Interviewer: The target is the guanine nucleotide exchange factor MSS4 from Nematostella vectensis.

Target sequence: MAESKDNARQPSPEKDSSLPGDLVTNGKNSKWVECKLCHSKVLRPQTAEYIKEEIFLPSMQQKTKINMDSPEGDTLHHYWLVHDMFAFENVGFSKTVNNVKYLTCADCEVGPIGWQLANDSTRFLVALERVKHS

Starting minibinder: QIYLDKGGKHLIIEDENGNVRMWKIKEILEKYFPKALEEYEKALENSPIDALRLIYEAIKKDPEAKPPDEAIAKRLEKQLGLN

In silico complex, binder last:
């Protein structure tokens, strides 16, 4: 009897037409993750895991975003997951708002580009739609 | 309000509202000249102030300064008592 490794009965065949096949290699980002506005480096290749998670992010704003609890925004589903805040090349974190901290670009302060629970320093999520890949 | 993490690996700025901005030191220094990182490691052994001065000099020389690098340089200048 071969100890063949079975795929889960449910390989994830879900078709995600918004994800080019070149963004993920071995479950991690293939490319640099950069700020959409100023192009500063946020994550280097092979640093963050790709995950699907449903999270509402307020609309992106330039400068200090005092009103991070705005009802305007997007519910996004595709994220780069980082487990150590010091893995970022650069990043900003908002003050806590409703048990959440939002991620921003450290250089130009545009955001939110991501999300974390304020009391969880092991999961930092960067939304694929809020950054550039190069 | 500008400081280094305990390993000297990150420059951290915290504002009065609790917002935080963070950068890897290697990325700031490595592009300017090969000796900057070596000099930084020596400065860090002596004092955090000496290390911060070296970062200030690197930022001031960056022709590709990231916005708002001038504002960061001015804040470092004030915090370090430089003119």
């Amino acid at each position: 009897m071969a100890e063949s490794k079975d795929n889960a009965r449910q390989p994830s065949p879900e078709k995600d037409s918004s994800l080019p096949g070149d963004l993920v290699t071995n479950g991690k980002n293939s490319k640099w993750v950069e700020c959409k506005l100023c192009h500063s480096k946020v994550l280097r290749p092979q640093t963050a895991e790709y995950i699907k998670e449903e999270i509402f992010l307020p609309s992106m704003q330039q400068k200090t975003k005092i009103n991070m609890d705005s009802p305007e925004g997007d519910t996004l589903h595709h994220y780069w997951l980082v487990h150590d805040m010091f893995a970022f090349e650069n990043v900003g974190f908002s003050k806590t708002v409703n048990n959440v901290k939002y991620l921003t670009c450290a250089d130009c302060e545009v955001g939110p580009i991501g999300w974390q629970l304020a009391n969880d320093s092991t999961r930092f999520l960067v939304a694929l739609e809020r950054v550039k890949h190069s | 309000q500008i400081y280094l993490d305990k390993g000297g690996k990150h420059l951290i700025i915290e504002d009065e509202n609790g917002n935080v901005r963070m950068w890897k030191i290697k990325e700031i220094l490595e592009k300017y000249f090969p000796k900057a990182l070596e000099e930084y490691e020596k400065a860090l052994e002596n004092s955090p102030i000496d290390a911060l001065r070296l970062i200030y000099e690197a930022i001031k020389k960056d022709p590709e300064a990231k916005p708002p690098d001038e504002a960061i340089a001015k804040r470092l200048e004030k915090q370090l008592g430089l003119n």

Designer: The structures and effects on binding here are a prediction model's presumably reasonable guesses, and none is measured.

Interviewer: The first variant is Arg21Tyr + Trp23Ile + Lys24Val, on the binder's third strand. Arg21 and Lys24 form salt bridges with the target's Glu109 and Glu89, while Trp23 lies against its Asn90 and Ala106 and hydrogen bonds to Asp107. What happens?

Designer: Predicted binding is far weaker, and the model cannot place the binder reliably. Removing the positive charges and the large ring together probably strips away too much, though their individual shares are unknown.

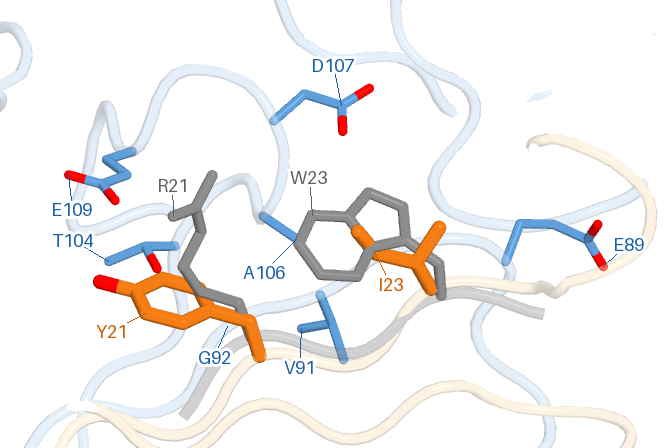
Arg21Tyr and Trp23Ile near the target's Ala106, Asp107 and Glu109, with old side chains gray, new ones orange and target residues blue. Dashes in these pictures mark polar contacts in a single prediction; the text goes by what most predictions agree on, which may be fewer bonds.

Interviewer: What about Asn19Gln + Trp23Tyr + Glu27Asp? Asn19 hydrogen bonds to the backbone of the target's Lys95, Trp23 reaches its Asp107, and Glu27, on the binder's first helix, sits near the similarly charged target Glu89.

Designer: It ranks far below the starting design, with no dependable binding geometry. These swaps look conservative, but each changes a side chain's reach, and Asp27 remains negative. The cause stays unresolved.

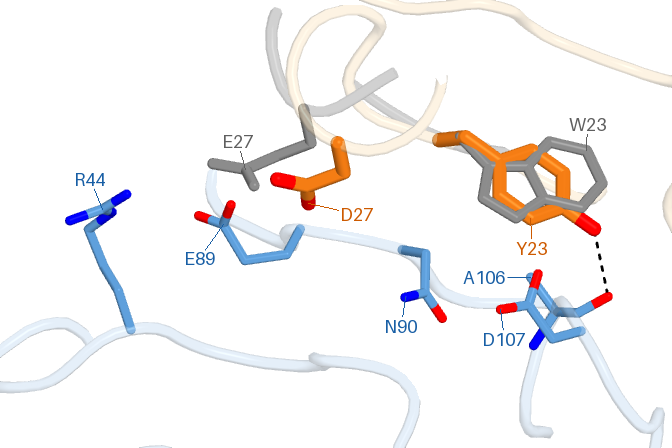
Trp23Tyr and Glu27Asp near the target's Glu89, Asn90 and Asp107.

Interviewer: Next is Met22Leu + Glu27Arg + Glu70Ile. Met22, on the third strand, rests against the target's Met85 and Phe86. Glu27 faces its Glu89, and Glu70, on the fourth helix, has no lasting target contact.

Designer: The calculation strongly favors this, and it becomes the working design. Leu22 keeps those hydrophobic contacts and adds the target's Val91. Arg27 forms a salt bridge with Glu89, although it also approaches the target's positive Arg44. Ile70 stays out of the interface. Snugger packing and attraction replacing repulsion are both plausible reasons, but neither is isolated.

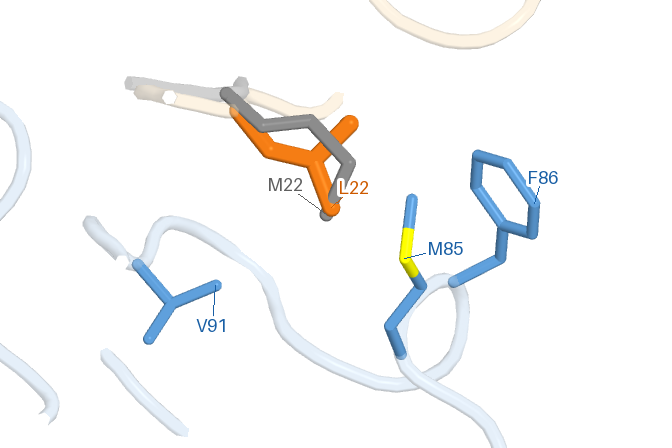
Met22Leu beside the target's Met85, Phe86 and Val91.

Interviewer: And His10Ile + Val20Leu + Arg27Glu? His10, on the second strand, touches the target's Phe86 and hydrogen bonds to its backbone. Val20, on the third, leans on the target's Phe93, and Arg27 pairs with its Glu89.

Designer: The predicted effect is negative. Ile10 still touches Phe86 but cannot make the side-chain hydrogen bond. Leu20 keeps its backbone bond to Phe93 without the packing, and Glu27 brings negative charge back beside Glu89. Any of these could contribute.

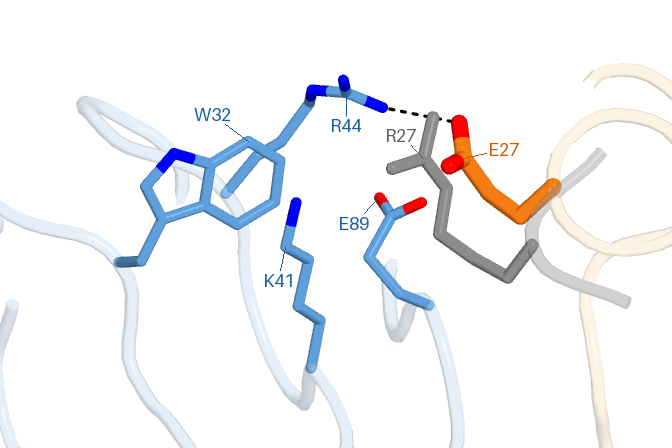
Arg27Glu near the target's Trp32, Lys41, Arg44 and Glu89.

Interviewer: How does Leu22Lys fare alone? Leu22 nestles among the target's Met85, Phe86 and Val91.

Designer: Predicted binding is much weaker, and no trustworthy complex emerges. Lysine probably puts a charge in a hydrophobic patch, where it would give up water without finding a partner.

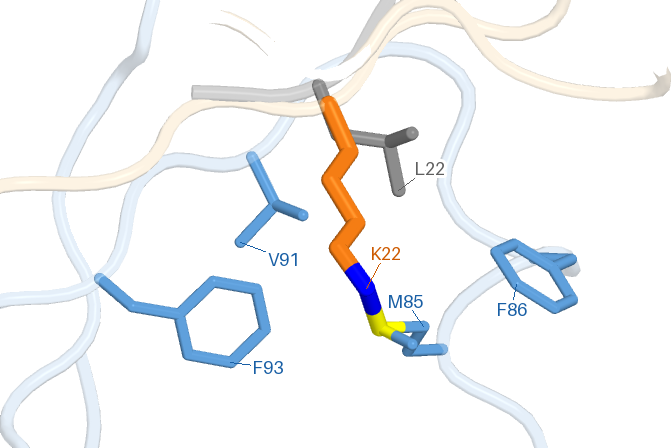
Leu22Lys with the target's Met85, Phe86, Val91 and Phe93.

Interviewer: Consider Asn19Leu + Leu22Met + Lys24Tyr. Asn19 contacts the target's Ser94 and Lys95, Leu22 occupies that patch, and Lys24 touches the target's Phe88 and pairs with Glu89.

Designer: This ranks far lower than the working design. Leu19 touches the target's Phe93 but loses the Lys95 hydrogen bond, and Tyr24 rests on Glu89 without a salt bridge. Met22 keeps leucine's contacts, so I suspect the lost polar interactions.

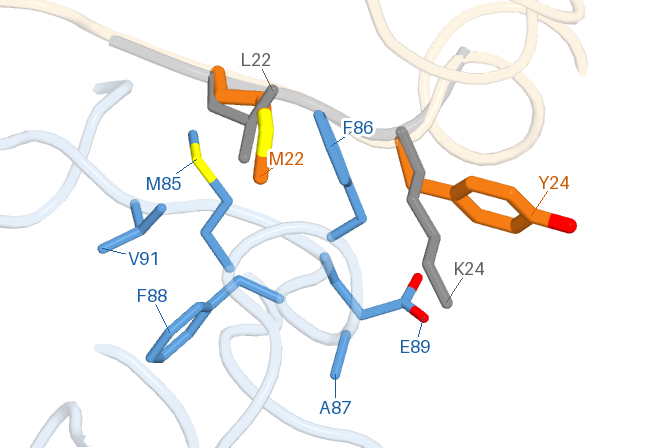
Leu22Met and Lys24Tyr near the target's Met85, Phe86, Glu89 and Val91.

Interviewer: What about Val20Glu? Val20 lies against the target's Phe93, and their backbones hydrogen bond.

Designer: Predicted binding is essentially unchanged, and the working design keeps valine. Glu20 preserves both interactions. The backbone bond needs no particular side chain, and glutamate's carbons can presumably touch the ring while its charge stays in water.

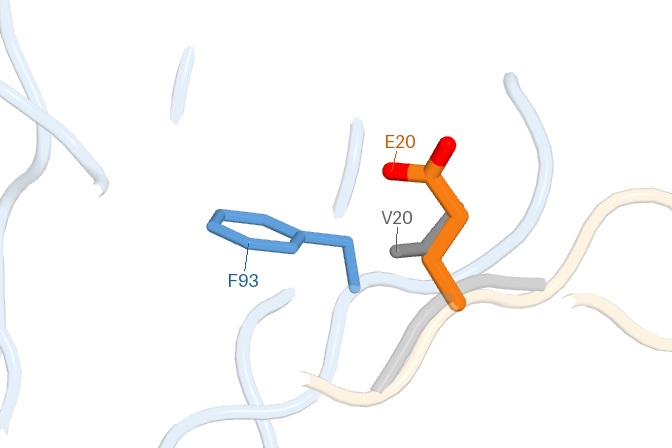
Val20Glu beside the target's Phe93.

Interviewer: Then comes Asn19Asp + Arg21Tyr + Arg27Glu. Asn19 bonds to the target's Lys95 backbone. Arg21 bonds to its Ala106 backbone and pairs with Glu109, while Arg27 pairs with Glu89.

Designer: The calculation heavily disfavors it. Asp19 keeps the Lys95 bond, and Tyr21 hydrogen bonds to Glu109, but both arginine salt bridges and the Ala106 bond disappear. Glu27 pairs with the target's Arg44 while remaining near Glu89. Making the binder more negative here probably suits those target glutamates poorly.

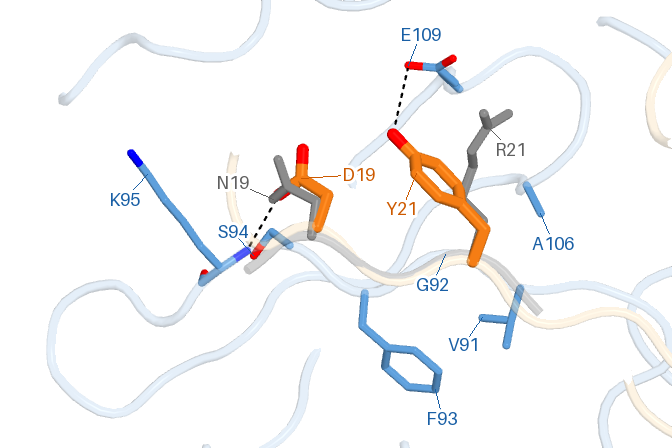
Arg21Tyr and Asn19Asp near the target's Lys95, Ala106 and Glu109.

Interviewer: And Gly18Trp + Leu22Phe + Arg27Asn? Gly18, on the third strand, only grazes the target's Phe93, Ser94 and Lys95. Leu22 sits in the hydrophobic patch, and Arg27 pairs with target Glu89.

Designer: The predicted effect is strongly negative. Trp18 reaches the target's Lys63 and Met68, Phe22 adds Phe93, and Asn27 keeps a hydrogen bond to Glu89 in place of the salt bridge. Meanwhile the binder's His10 loses its bond to Phe86, and Val20 its packing on Phe93. The extra bulk may disturb the fit.

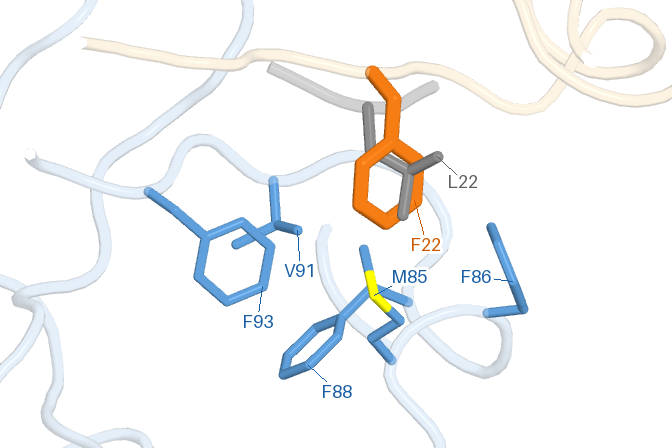
Leu22Phe among the target's Met85, Phe86, Val91 and Phe93.

Interviewer: What does Ile12Trp do? Ile12, on the second strand, just brushes the target's Phe86.

Designer: It ranks much lower. Trp12 contacts the target's Met85 and Phe86, while the binder's Asp5 loses touch with Phe86. The ring may crowd this corner, though the contacts hardly explain so large a drop.

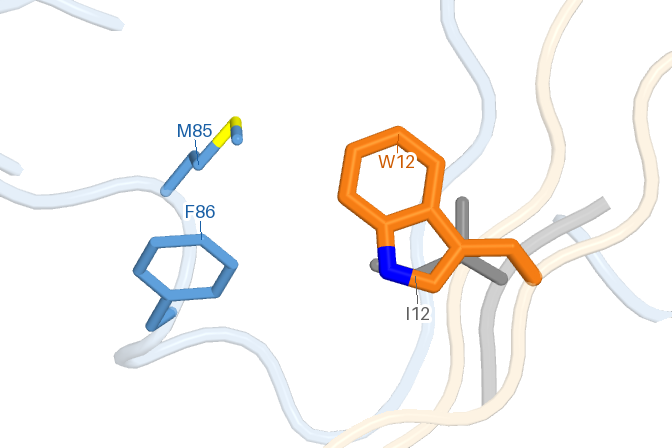
Ile12Trp beside the target's Met85 and Phe86.

Interviewer: Next is Trp23Pro + Arg27Glu + Lys78Arg. Trp23 contacts the target's Asn90, Ala106 and Asp107, and Arg27 its Glu89. Lys78, on the fourth helix, makes no consistent target contact.

Designer: Predicted binding is far weaker, and the binder's placement becomes uncertain. Proline removes the indole and tends to disrupt strands, while Glu27 reverses a charge. Either could be responsible.

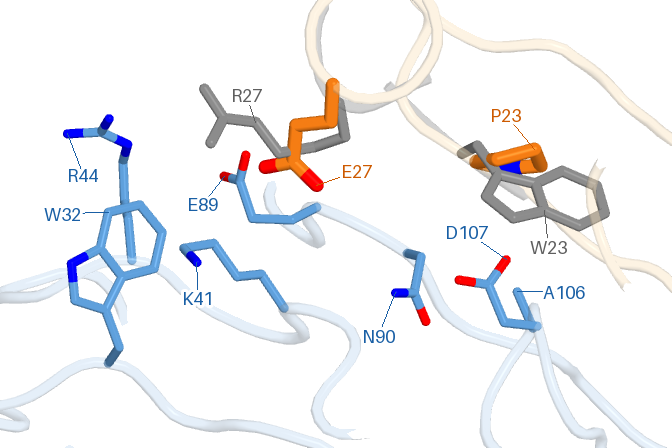
Arg27Glu and Trp23Pro, with the variant laid onto the earlier design's pose, near the target's Arg44, Glu89, Ala106 and Asp107.

Interviewer: How about Asp5Asn? Asp5 sits in a binder loop against the target's Phe86.

Designer: The predicted effect is positive, so Asn5 joins the working design. It still touches Phe86. The binder's His10 gains a hydrogen bond to the target's Phe88 backbone, while Trp23 loses contact with Asn90. A neutral amide is probably easier to accommodate beside an aromatic ring than a carboxylate.

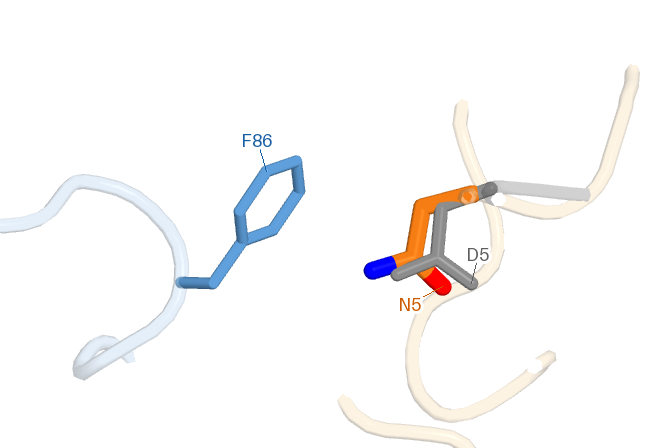
Asp5Asn beside the target's Phe86.

Interviewer: Now Gly18Asn + Leu22Glu + Lys24Gly. Gly18 skims the target around Ser94, Leu22 now rests on its Val91 and Phe93, and Lys24 pairs with its Glu89.

Designer: This is strongly disfavored by the calculation. Asn18 adds little contact, Glu22 keeps Val91 but loses Phe93, and Gly24 retains only the backbone bond to Glu89. The binder's Arg27 switches its salt bridge from Glu89 to the target's Asp107. Charge in the hydrophobic patch and the loss of Glu89's partners are both likely costs.

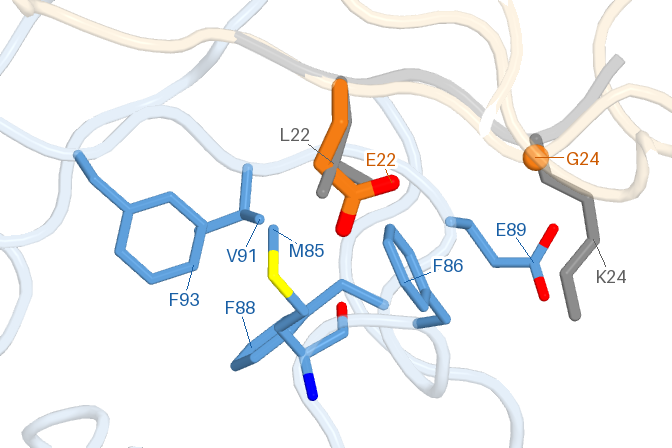
Leu22Glu and Lys24Gly near the target's Glu89, Val91 and Phe93.

Interviewer: And Val20Lys + Leu22Met + Arg27Glu? Val20 touches the target's Phe93, Leu22 its Val91 and Phe93, and Arg27 its Glu89.

Designer: The variant ranks far lower. Lys20 keeps valine's contacts, Met22 packs against the target's Met85 and Phe86 instead, and Glu27 pairs with its Arg44 but lies against Glu89. The binder's His10 also loses its Phe88 bond. Positions 22 and 27 are back to their starting residues, which suggests that at least one of those earlier mutations matters, although Lys20 could contribute.

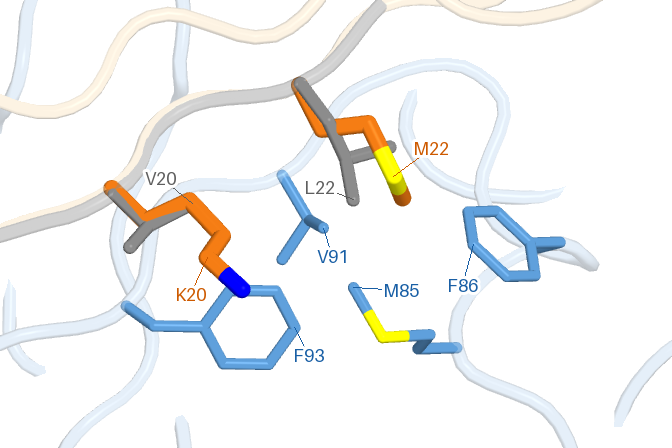
Leu22Met and Val20Lys, with the old binder laid onto the new pose, near the target's Met85, Phe86, Val91 and Phe93.

Interviewer: What about His10Leu + Val20Phe + Arg21Lys? His10 bonds to the backbone of the target's Phe86 and Phe88, Val20 touches its Phe93, and Arg21 contacts its Ala106 and Glu109.

Designer: Predicted binding is weaker. Lys21 preserves the Ala106 bond and Glu109 salt bridge, and Phe20 adds the target's Met85. Leu10 touches Phe86 without the hydrogen bonds, and the binder's Asn5 slips off that ring. Losing histidine is a plausible cause, as with His10Ile, but neither variant isolates it.

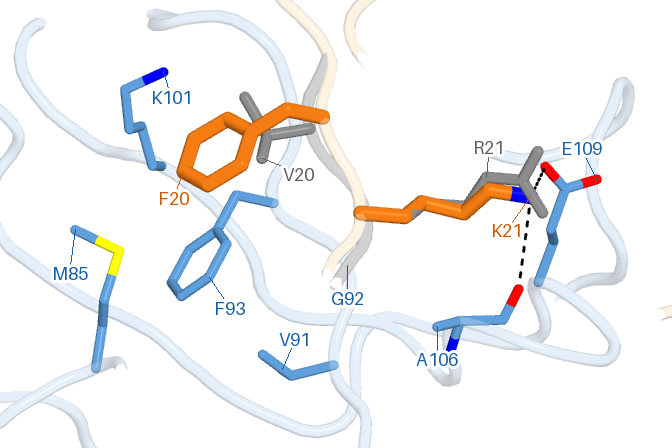
Arg21Lys and Val20Phe near the target's Met85, Phe93, Ala106 and Glu109.

Interviewer: And Lys24Asp? Lys24 has a backbone bond and a salt bridge with the target's Glu89, and lies near its Arg44.

Designer: The predicted effect is large and negative. Asp24 keeps the backbone bond but sets its charge beside Glu89, and the binder's His10 loses its Phe88 bond. Pairing with Glu89 apparently matters more than avoiding Arg44.

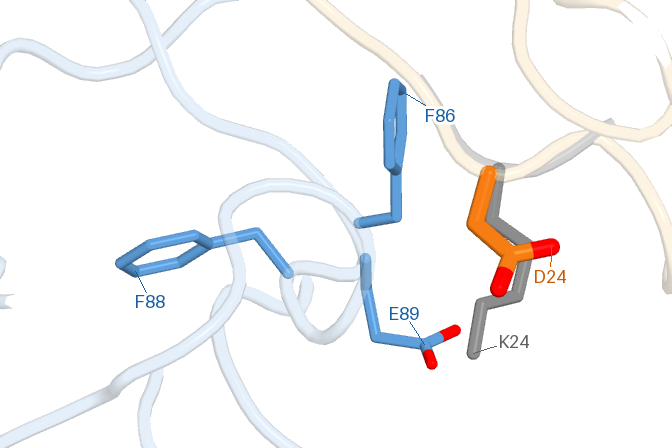
Lys24Asp near the target's Phe86, Phe88 and Glu89.

Interviewer: Which design comes out best overall?

Designer: The one carrying Asp5Asn + Met22Leu + Glu27Arg + Glu70Ile. It ranks far above the start, with a confidently predicted interface.

Its sequence: QIYLNKGGKHLIIEDENGNVRLWKIKRILEKYFPKALEEYEKALENSPIDALRLIYEAIKKDPEAKPPDIAIAKRLEKQLGLN

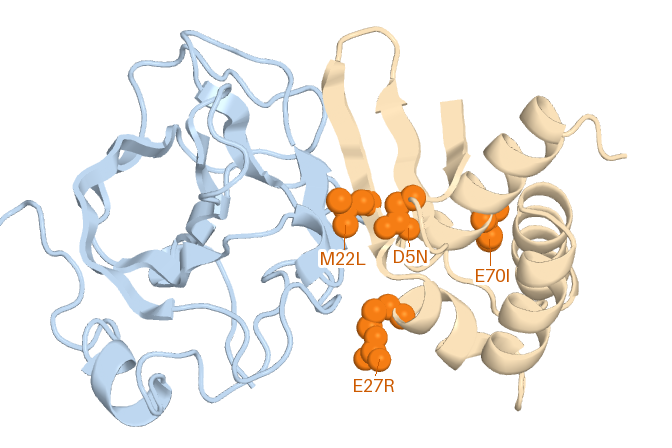
The whole final complex, with the target pale blue, the binder pale orange and side chains that differ from the start as orange spheres.

Interviewer: So what does this target want from a binder?

Designer: The predictions favor a strand whose backbone at positions 20, 22 and 24 pairs with the target's Phe93, Val91 and Glu89. Position 22 suits a moderately sized hydrophobic residue such as leucine, while position 20 tolerates valine or glutamate. Positive side chains at 24 and 27 complement the target's Glu89, and another at 21 meets its Glu109. Around the target's Phe86, the calculations prefer neutral Asn5 and Ile12 over tryptophan. His10, Asn19 and Trp23 supply hydrogen bonds that seem worth keeping, though they only change alongside other mutations.

The predictions argue against charge at 22, acidic residues facing Glu89, and adding bulky rings simply to gain contact.